# Reading a minibinder interface on a dual specificity protein phosphatase

A glutamine flanked by other glutamines along one helix sets the character of this site on the dual specificity protein phosphatase from Synechococcus elongatus. Its amide can donate and accept hydrogen bonds, while its carbon stem offers a surface for packing.

The target sequence is: MAIGPLPHDQQRSQFEQAQIQAVLSLCAPHEGPIPAWIQALQWQRCVLPDSHCNRLITVSEIEQAVEQLHQLLQVATPVYIHCIASIERSPLITLAYLCRHRSLDFWEALSHLQQVHNPTRPTDAQMKVLQQYLRTVSSQT

The starting minibinder is: NILVLRTIRLTEPARDEREAERIARREIRRDFRRNGQDPDDYVITLQGKPYRRGGDWFAFYSYRRRPRRRRSQ

Structure prediction before any mutation:
């Protein structure tokens, strides 16, 4: 899987060189345009709020994004997951995925992601909802 | 593992793409060190050629953590 910021039209050849096969966009359409060549891939959208929104992400929104990511990863690799700046939303969902579908310990997953992707800074409130999601998933096994 | 895609704005001037590429490779590694990361622990790939936007040079790159080597007996 791959992580990063909102793609720009000028980056088509760079995404082709990186062999991105699918994209999960976590930002709303009004936050910025998605290049047409991204929309021609295996592309899905799952709009999530960040700390600039007047609301907090929910457990069921985390679940939906994680399962959309998982479905894409079953049929295409790598999948590029992004929001605008890759600070809050895409790191949060990447953490959720690593714990849920790769069975990583939460604190080890967070430490690893922050080390490889240093902009990773979900808010304390977002991290609490993520941990609640993970508790919910554990109780269903 | 996780592939990270990043954009860097070059701080040094470049006359052309070839010079911008040399600058980009240097500035990317310097950015890793500035963030407390050893760039040699990563596989870093310049994605495409550096480009101009708004009077500045930019480079797009990807990286992932280098796999640990295992020795068999």
């Amino acid at each position: 899987m791959a992580i990063g910021p909102l793609p720009h039209d000028q980056q088509r050849s760079q995404f082709e060189q990186a062999q991105i096969q699918a994209v999960l966009s976590l930002c709303a359409p009004h936050e910025g345009p998605i290049p047409a060549w991204i929309q021609a891939l295996q592309w899905q959208r799952c709009v999530l709020p960040d700390s600039h929104c007047n609301r907090l992400i929910t457990v069921s929104e985390i679940e939906q994004a994680v399962e959309q990511l998982h479905q894409l990863l079953q049929v295409a690799t790598p999948v590029y997951i992004h929001c605008i700046a890759s600070i809050e939303r895409s790191p949060l969902i990447t953490l959720a995925y690593l714990c849920r579908h790769r069975s990583l310990d939460f604190w080890e997953a967070l430490s690893h992601l922050q080390q490889v992707h240093n902009p990773t800074r979900p808010t304390d409130a977002q991290m609490k909802v993520l941990q609640q999601y993970l508790r919910t998933v554990s109780s269903q096994t | 593992n996780i592939l990270v895609l990043r954009t860097i704005r070059l701080t040094e001037p470049a006359r052309d793409e070839r010079e911008a590429e040399r600058i980009a490779r240097r500035e990317i590694r310097r950015d890793f060190r500035r963030n407390g990361q050893d760039p040699d622990d990563y596989v870093i790939t310049l994605q495409g050629k550096p480009y101009r936007r708004g009077g500045d040079w930019f480079a797009f790159y990807s990286y992932r953590r280098r796999p640990r080597r295992r020795r068999s007996q």

That glutamine is target Gln14, which shares its helix with Gln10, Gln11, Phe15, Gln17 and Ala18. Binder Thr7, Gln47, Tyr51 and Phe60 meet this helix. Binder Leu3 and Leu5 pair their backbones with the target's N-terminal loop, while binder Val4, Gln37, Tyr42 and Tyr63 reach a patch around target Gln115 and Val116.

Each mutant is compared with the working design, the best one so far. All structures and binding changes here are computed predictions, and none has been checked by measurement.

## Phe60Tyr

The predicted binding change for Phe60Tyr is essentially nil. On the binder's fourth strand, Phe60 lies against target Gln11, Gln14 and Phe15. Tyrosine adds a hydroxyl and trades Phe15 for Gln10, while binder Thr7 loses its hydrogen bond to target Gln11. These shifts appear to balance, and Phe60 stays.

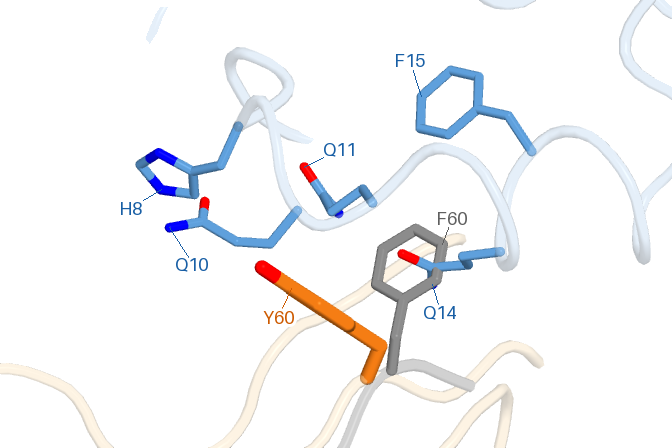
Phe60Tyr, with the old side chain gray and the new one orange, beside target His8, Gln10, Gln11, Gln14 and Phe15 in blue. Here and below, any dashes link polar atoms that lie close in one sampled model; the discussion ignores those that don't recur across predictions.

## Arg53Glu and Tyr63Glu

Here Arg53Glu with Tyr63Glu sharply lowers predicted binding. Binder Arg53, on the third strand, only grazes target His8 and Gln10, whereas Tyr63, on the fourth, rests on target Val116 and hydrogen-bonds to its backbone. The mutant cannot be placed reliably and is dropped. A carboxylate may suit that valine poorly, but neither swap is tested alone.

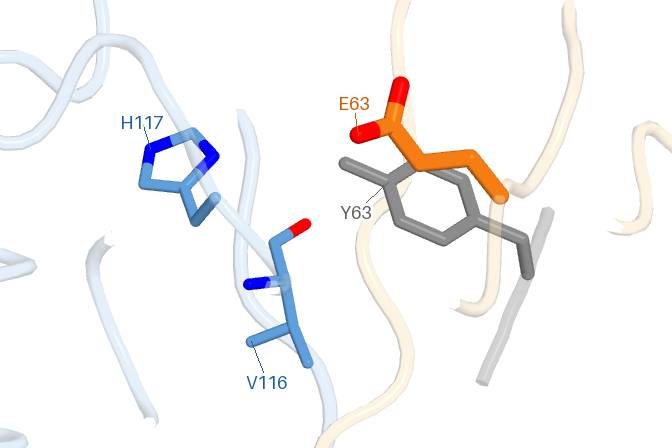
Tyr63Glu beside target Val116 and His117.

## Phe60Ser

When Phe60Ser enters the working design, modelled binding holds steady. Of the ring's target partners, the small serine keeps only Gln14. That glutamine also gains packing from binder Leu5 and a hydrogen bond from the backbone of binder Tyr61, which may offset the loss. The ring seems dispensable, though the swap is not kept.

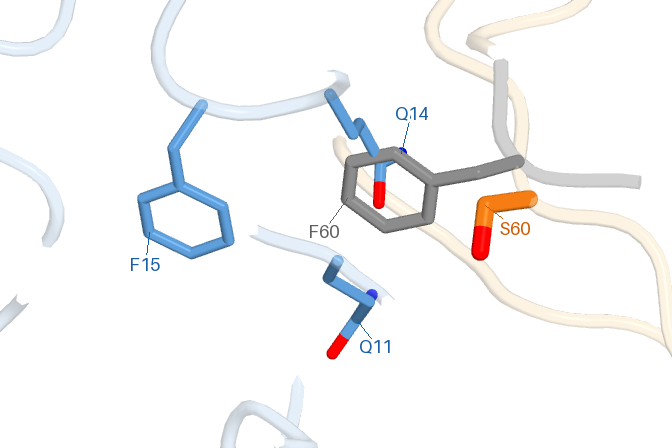
Phe60Ser with target Gln11, Gln14 and Phe15.

## Gln37Ile and Arg53Met

The Gln37Ile and Arg53Met swaps reduce predicted affinity. Binder Gln37, in a loop, hydrogen-bonds to the backbone of target Gln115, which an isoleucine side chain cannot do. Methionine removes a charge at the interface's edge. Either could matter, and no dependable model of the complex emerges to separate them. Both are discarded.

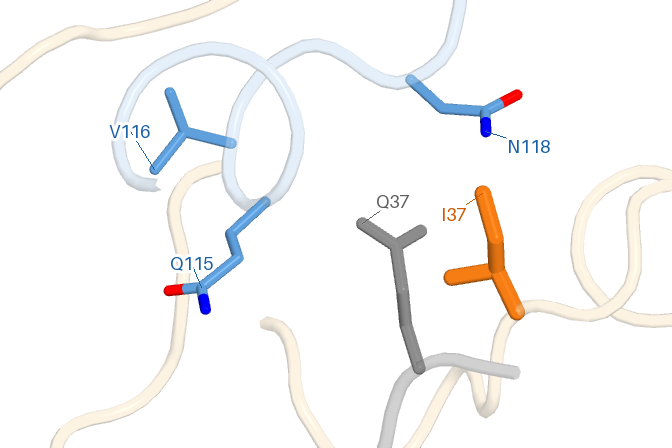
Gln37Ile near target Gln115, Val116 and Asn118.

## Thr7Tyr and Thr45Tyr

The binder receives Thr7Tyr and Thr45Tyr, and the computed outcome is no real change. On the first strand, position 7 exchanges a hydrogen bond to target Gln11 for packing against Pro5. On the second, position 45 goes from brushing target Gln17 to having no consistent partner. Binder Gln47 and Phe60 also let go of target Ala18 and Phe15, respectively. The ring against proline may compensate, but neither swap is kept.

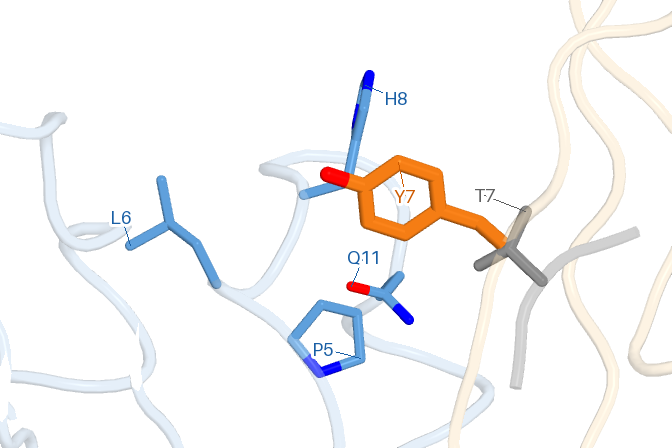
Thr7Tyr with target Pro5, Leu6, His8 and Gln11.

## Gln47Met

For Gln47Met, the predicted change in binding is a decrease. From a binder loop, Gln47 lies along target Gln14, Gln17 and Ala18 and hydrogen-bonds to the Ala18 backbone. Methionine has similar bulk without the amide, so it may occupy polar surroundings without satisfying them. Its placement is too uncertain to confirm this, and Gln47 stays.

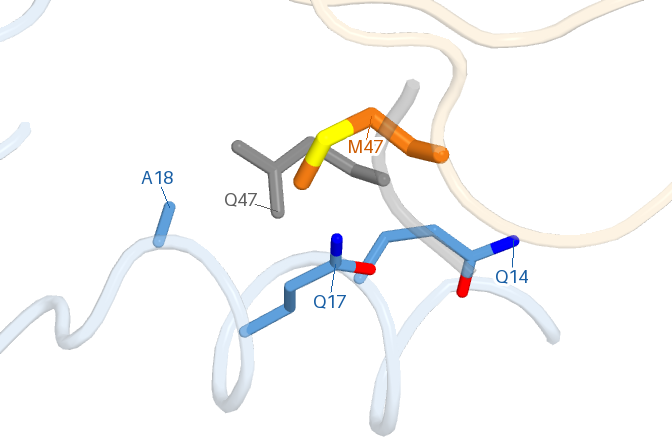
Gln47Met beside target Gln14, Gln17 and Ala18.

## Leu5Phe and Gln37Val

Here Leu5Phe with Gln37Val keeps predicted binding steady. Position 5, on the binder's first strand, retains its backbone bond to target Ile3 and its contact with Tyr80, but the ring meets Ala2, Ala18 and Ile20 in place of Phe15. Val37 gives up the hydrogen bond to target Gln115. Elsewhere, binder Asn35 reaches target Asn118 and binder Gln47 releases target Ala18. Gains may cancel losses, and the working design is unchanged.

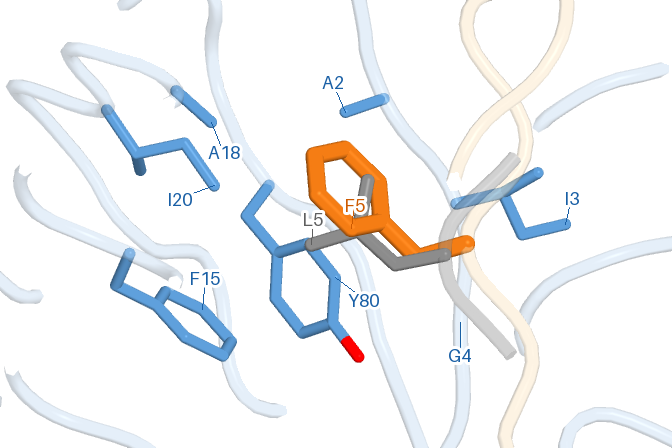
Leu5Phe among target Ala2, Ile3, Phe15, Ala18, Ile20 and Tyr80.

## Ile2Ala

When Ile2Ala is introduced, modelled binding declines steeply. Ile2, in the binder's N-terminal loop, makes only glancing contact with a mostly nonpolar group: target Met1, Ile3, Thr94, Leu98, His112, Leu113 and Val116. The alanine mutant has no trustworthy bound arrangement. Those light contacts may add up to useful cover that a methyl group cannot supply, and Ile2 stays.

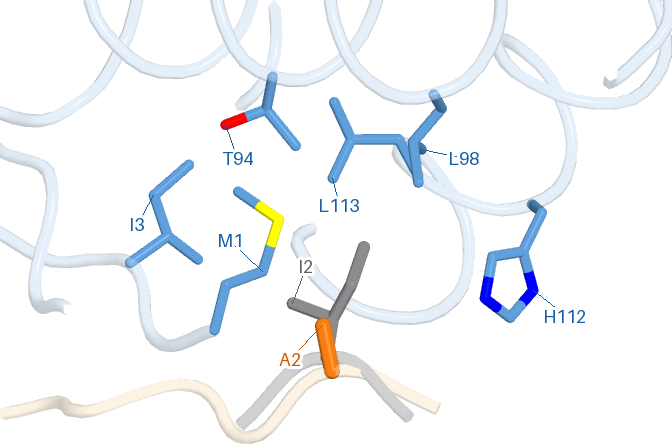
Ile2Ala, laid onto the earlier design's pose, with target Met1, Ile3, Thr94, Leu98, His112 and Leu113.

## Phe60Asn

The Phe60Asn swap greatly enhances predicted affinity. Asparagine leaves target Gln11 and Phe15, stays against Gln14 and adds a hydrogen bond to the Gln10 backbone. Target Gln14 also gains packing from binder Leu5 and a bond to the backbone of binder Arg6. Binder Thr7 moves its hydrogen bond from target Gln11 to His8, while binder Val4 loses target Ile3 and binder Gln47 loses its bond to target Ala18.

Since serine and tyrosine are both neutral, neither smallness nor added polarity seems sufficient. A short amide probably has the geometry this helix accommodates. This mutant becomes the working design.

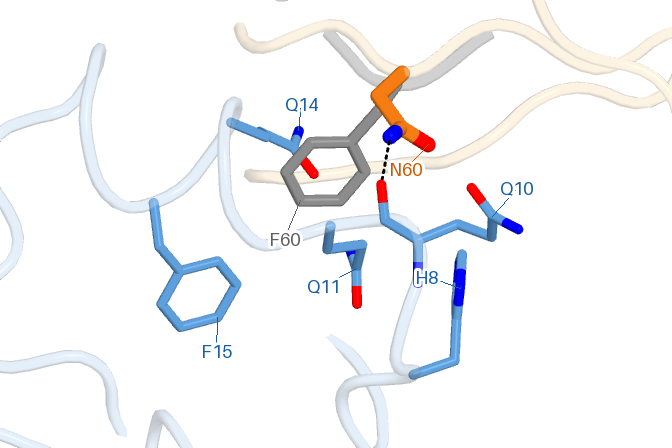
Phe60Asn with target His8, Gln10, Gln11, Gln14 and Phe15.

## Asn60Gln

The next swap is Asn60Gln, and the expected outcome for binding is a large decline. Glutamine keeps the bond to target Gln10 and the contact with Gln14, and also touches Gln11. Binder Val4 regains target Ile3, but binder Leu5 loses target Gln14 and binder Thr7 loses target His8. The extra methylene may disturb neighbouring contacts, although these changes hardly explain so large a drop. Asn60 stays.

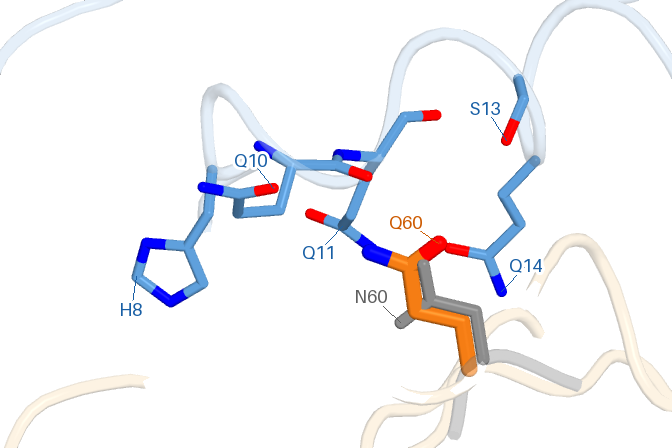
Asn60Gln with target His8, Gln10, Gln11, Ser13 and Gln14.

## Tyr61His

The computed binding change for Tyr61His is negligible. This fourth-strand binder residue bonds to target Gln14 through its backbone, and histidine does the same, which probably explains the tolerance. Binder Tyr63 loses its packing against target Val116 at no evident cost. Tyr61 is retained.

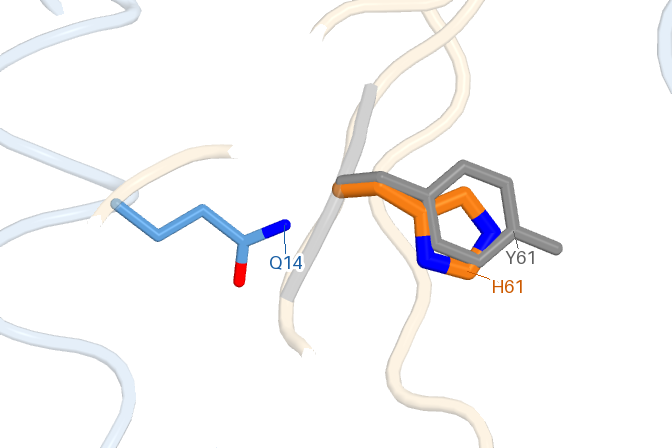
Tyr61His beside target Gln14.

## Ile2Trp

Here Ile2Trp lowers predicted binding severely. In the working design, binder Ile2 sits against target Val116, whereas the tryptophan mutant yields no reliable complex. With alanine also faring badly, the likely requirement is a fit in size and shape: a methyl group fills too little space and an indole needs too much. Ile2 remains.

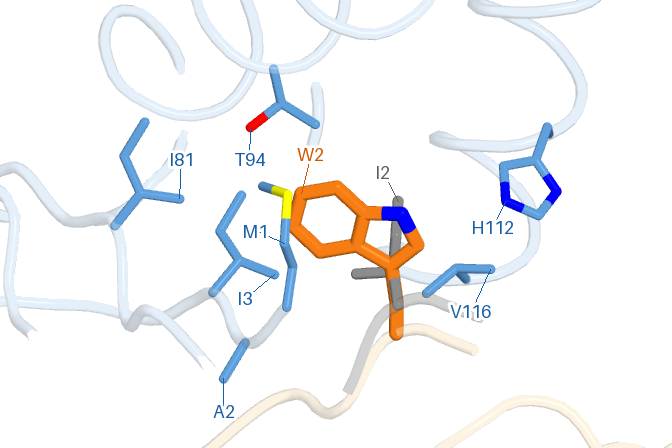
Ile2Trp among target Met1, Ile3, Ile81, Thr94, His112 and Val116.

## Leu5Ala and Tyr63Phe

When Leu5Ala and Tyr63Phe are introduced together, modelled binding falls sharply. Binder Leu5 nestles among target Gln14, Phe15, Ile20 and Tyr80, a largely hydrophobic space that alanine would leave underfilled. Phe63 lacks the hydroxyl available for bonding to the backbone of target Val116. The mutant's position on the target is unresolved, and the loss cannot be assigned to either swap. Neither is kept.

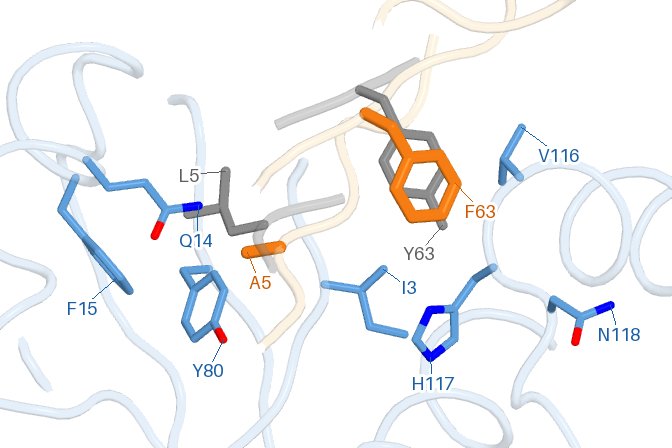
Leu5Ala and Tyr63Phe with target Ile3, Gln14, Phe15, Tyr80, Val116, His117 and Asn118.

## Leu5Met

The Leu5Met swap reduces predicted affinity. Methionine preserves the backbone bond to target Ile3 and all of leucine's packing partners, and even adds target Ala18, so the contacts do not explain the result. Holding a flexible, unbranched chain in place may cost more than holding leucine. Leu5 stays.

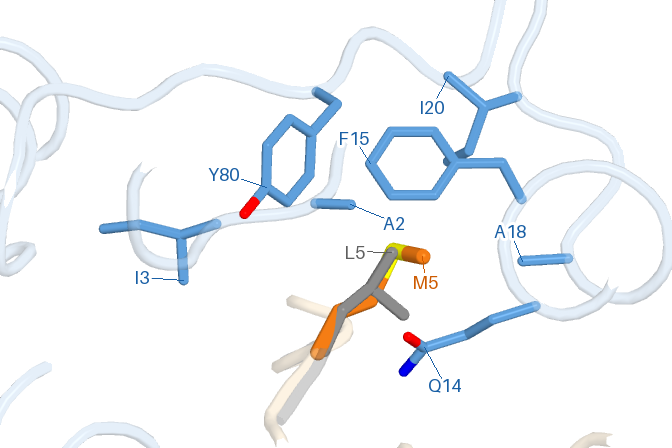
Leu5Met among target Ile3, Gln14, Phe15, Ala18, Ile20 and Tyr80.

## Arg64Ala

The binder receives Arg64Ala, and the predicted outcome for binding is little or no change. Both residues merely skim target Val116 from the fourth strand, suggesting that the long charged side chain contributes little to the interface. The swap is not carried forward.

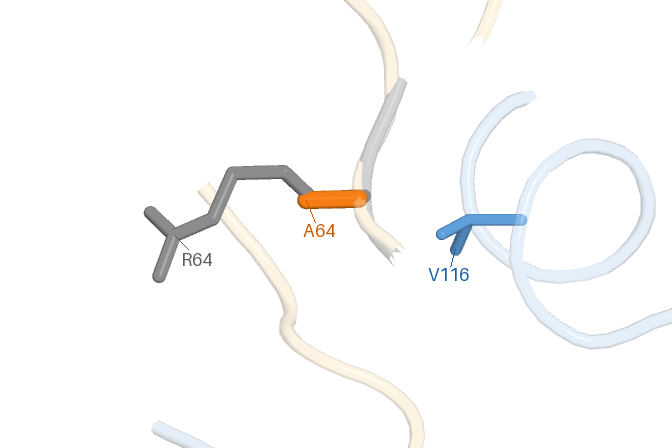
Arg64Ala near target Val116.

## Arg65Leu

For Arg65Leu, the computed change in binding is an increase. Arginine at this fourth-strand position hardly engages target Gln115 and Val116, whereas leucine settles against both. Binder Gln37 also gains contact with target Asn118, while binder Tyr63 loses its packing against Val116. A branched hydrocarbon plausibly suits the valine and the glutamine's stem better than a charged group does. Leu65 joins Asn60 in the working design.

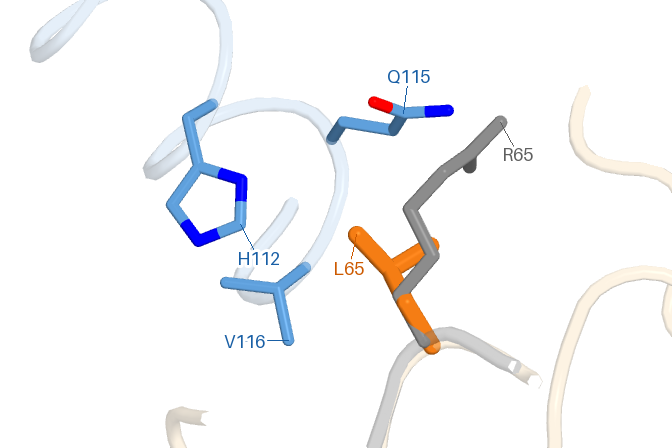
Arg65Leu with target His112, Gln115 and Val116.

## Tyr51Ser

Here Tyr51Ser lowers expected binding by a wide margin. On the binder's third strand, Tyr51 leans on target Gln10, while serine finds no lasting contact. Binder Arg53 picks up contact with Gln10 but apparently cannot replace the broad aromatic surface. Tyr51 is retained.

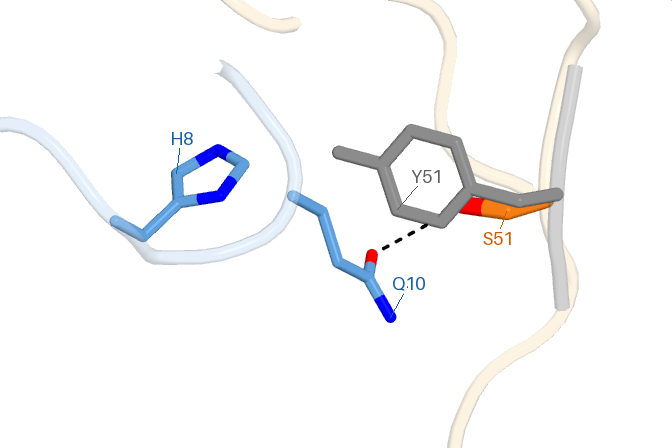
Tyr51Ser beside target His8 and Gln10.

## Asn35Gln and Arg53Leu

When Asn35Gln and Arg53Leu enter the working design, predicted binding holds steady. In the binder's helix, the longer Gln35 turns a faint touch on target Asn118 into packing. Leu53 loses arginine's marginal contact with target Gln10. Both changes may be minor, or they may cancel, and neither is adopted.

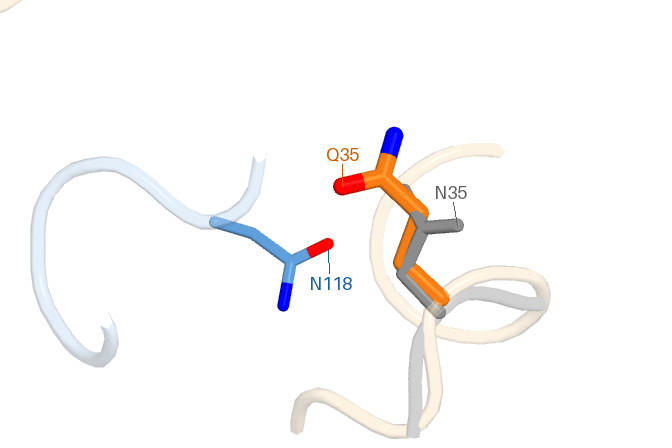
Asn35Gln near target Asn118.

## Asn35Thr and Gln47Gly

The Asn35Thr and Gln47Gly swaps together enhance predicted affinity. Binder Thr35, like asparagine, only brushes target Asn118. Gly47 gives up glutamine's hydrogen bond to target Gln14 and its packing against Gln14 and Gln17. The backbone of binder Leu46 now bonds to Gln17, and binder Ser62 bonds to Gln14, which loses its bond to binder Arg6.

Glycine may let the loop settle in a way that bulky methionine would not, but the credit belongs to the pair. Both swaps are carried forward.

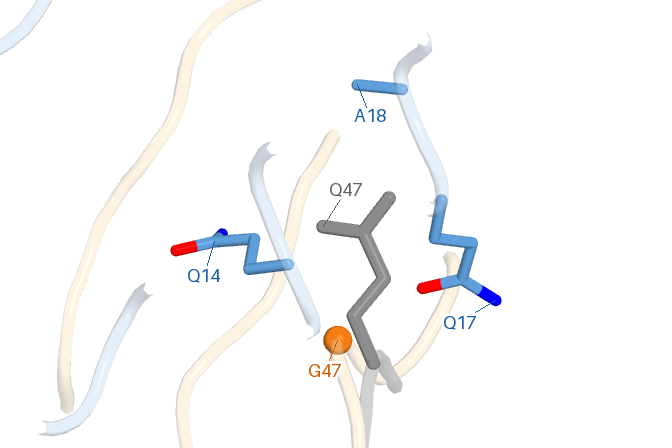
Gln47Gly beside target Gln14, Gln17 and Ala18.

## The resulting design

The best design overall carries Asn35Thr, Gln47Gly, Phe60Asn and Arg65Leu. It is predicted to bind far better than the start, with a confidently modelled interface.

Its sequence is: NILVLRTIRLTEPARDEREAERIARREIRRDFRRTGQDPDDYVITLGGKPYRRGGDWFANYSYRLRPRRRRSQ

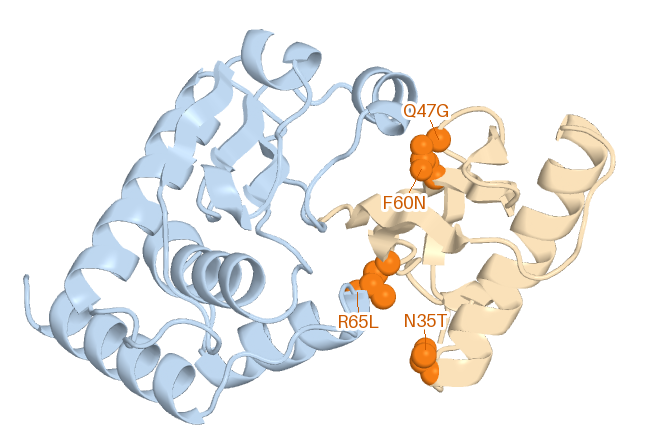
The whole final complex, with the target pale blue, the binder pale orange and the side chains that differ from the start as orange spheres.

## What this target wants from a binder

Along the glutamine-rich helix, the predictions favor precisely placed polar groups. Binder position 60 does best with asparagine, which bonds to the backbone of target Gln10 and lies against Gln14. Binder Thr7, Ser62 and the backbones of Leu46 and Tyr61 extend this network, while Tyr51 supplies a ring against Gln10. Glycine at binder position 47 is favored in combination with Thr35.

Around the target's N-terminus, the predictions favor backbone pairing through binder Leu3 and Leu5, supported by well-fitted hydrophobic side chains. That means isoleucine at position 2 and leucine at 5, where phenylalanine is tolerated in a double mutant. At target Gln115 and Val116, they favor leucine at binder position 65, alongside packing from Val4 and a hydrogen bond from Tyr42. Binder positions 61 and 64 tolerate the swaps tried.

The predictions argue against shrinking or greatly enlarging binder Ile2, lengthening Asn60 to glutamine, cutting Tyr51 to serine, and placing methionine at 5 or 47. They also disfavor Arg53Glu with Tyr63Glu, Gln37Ile with Arg53Met, and Leu5Ala with Tyr63Phe, each judged only as a pair. On this surface, the length and shape of a side chain appear to matter more than how many residues it touches.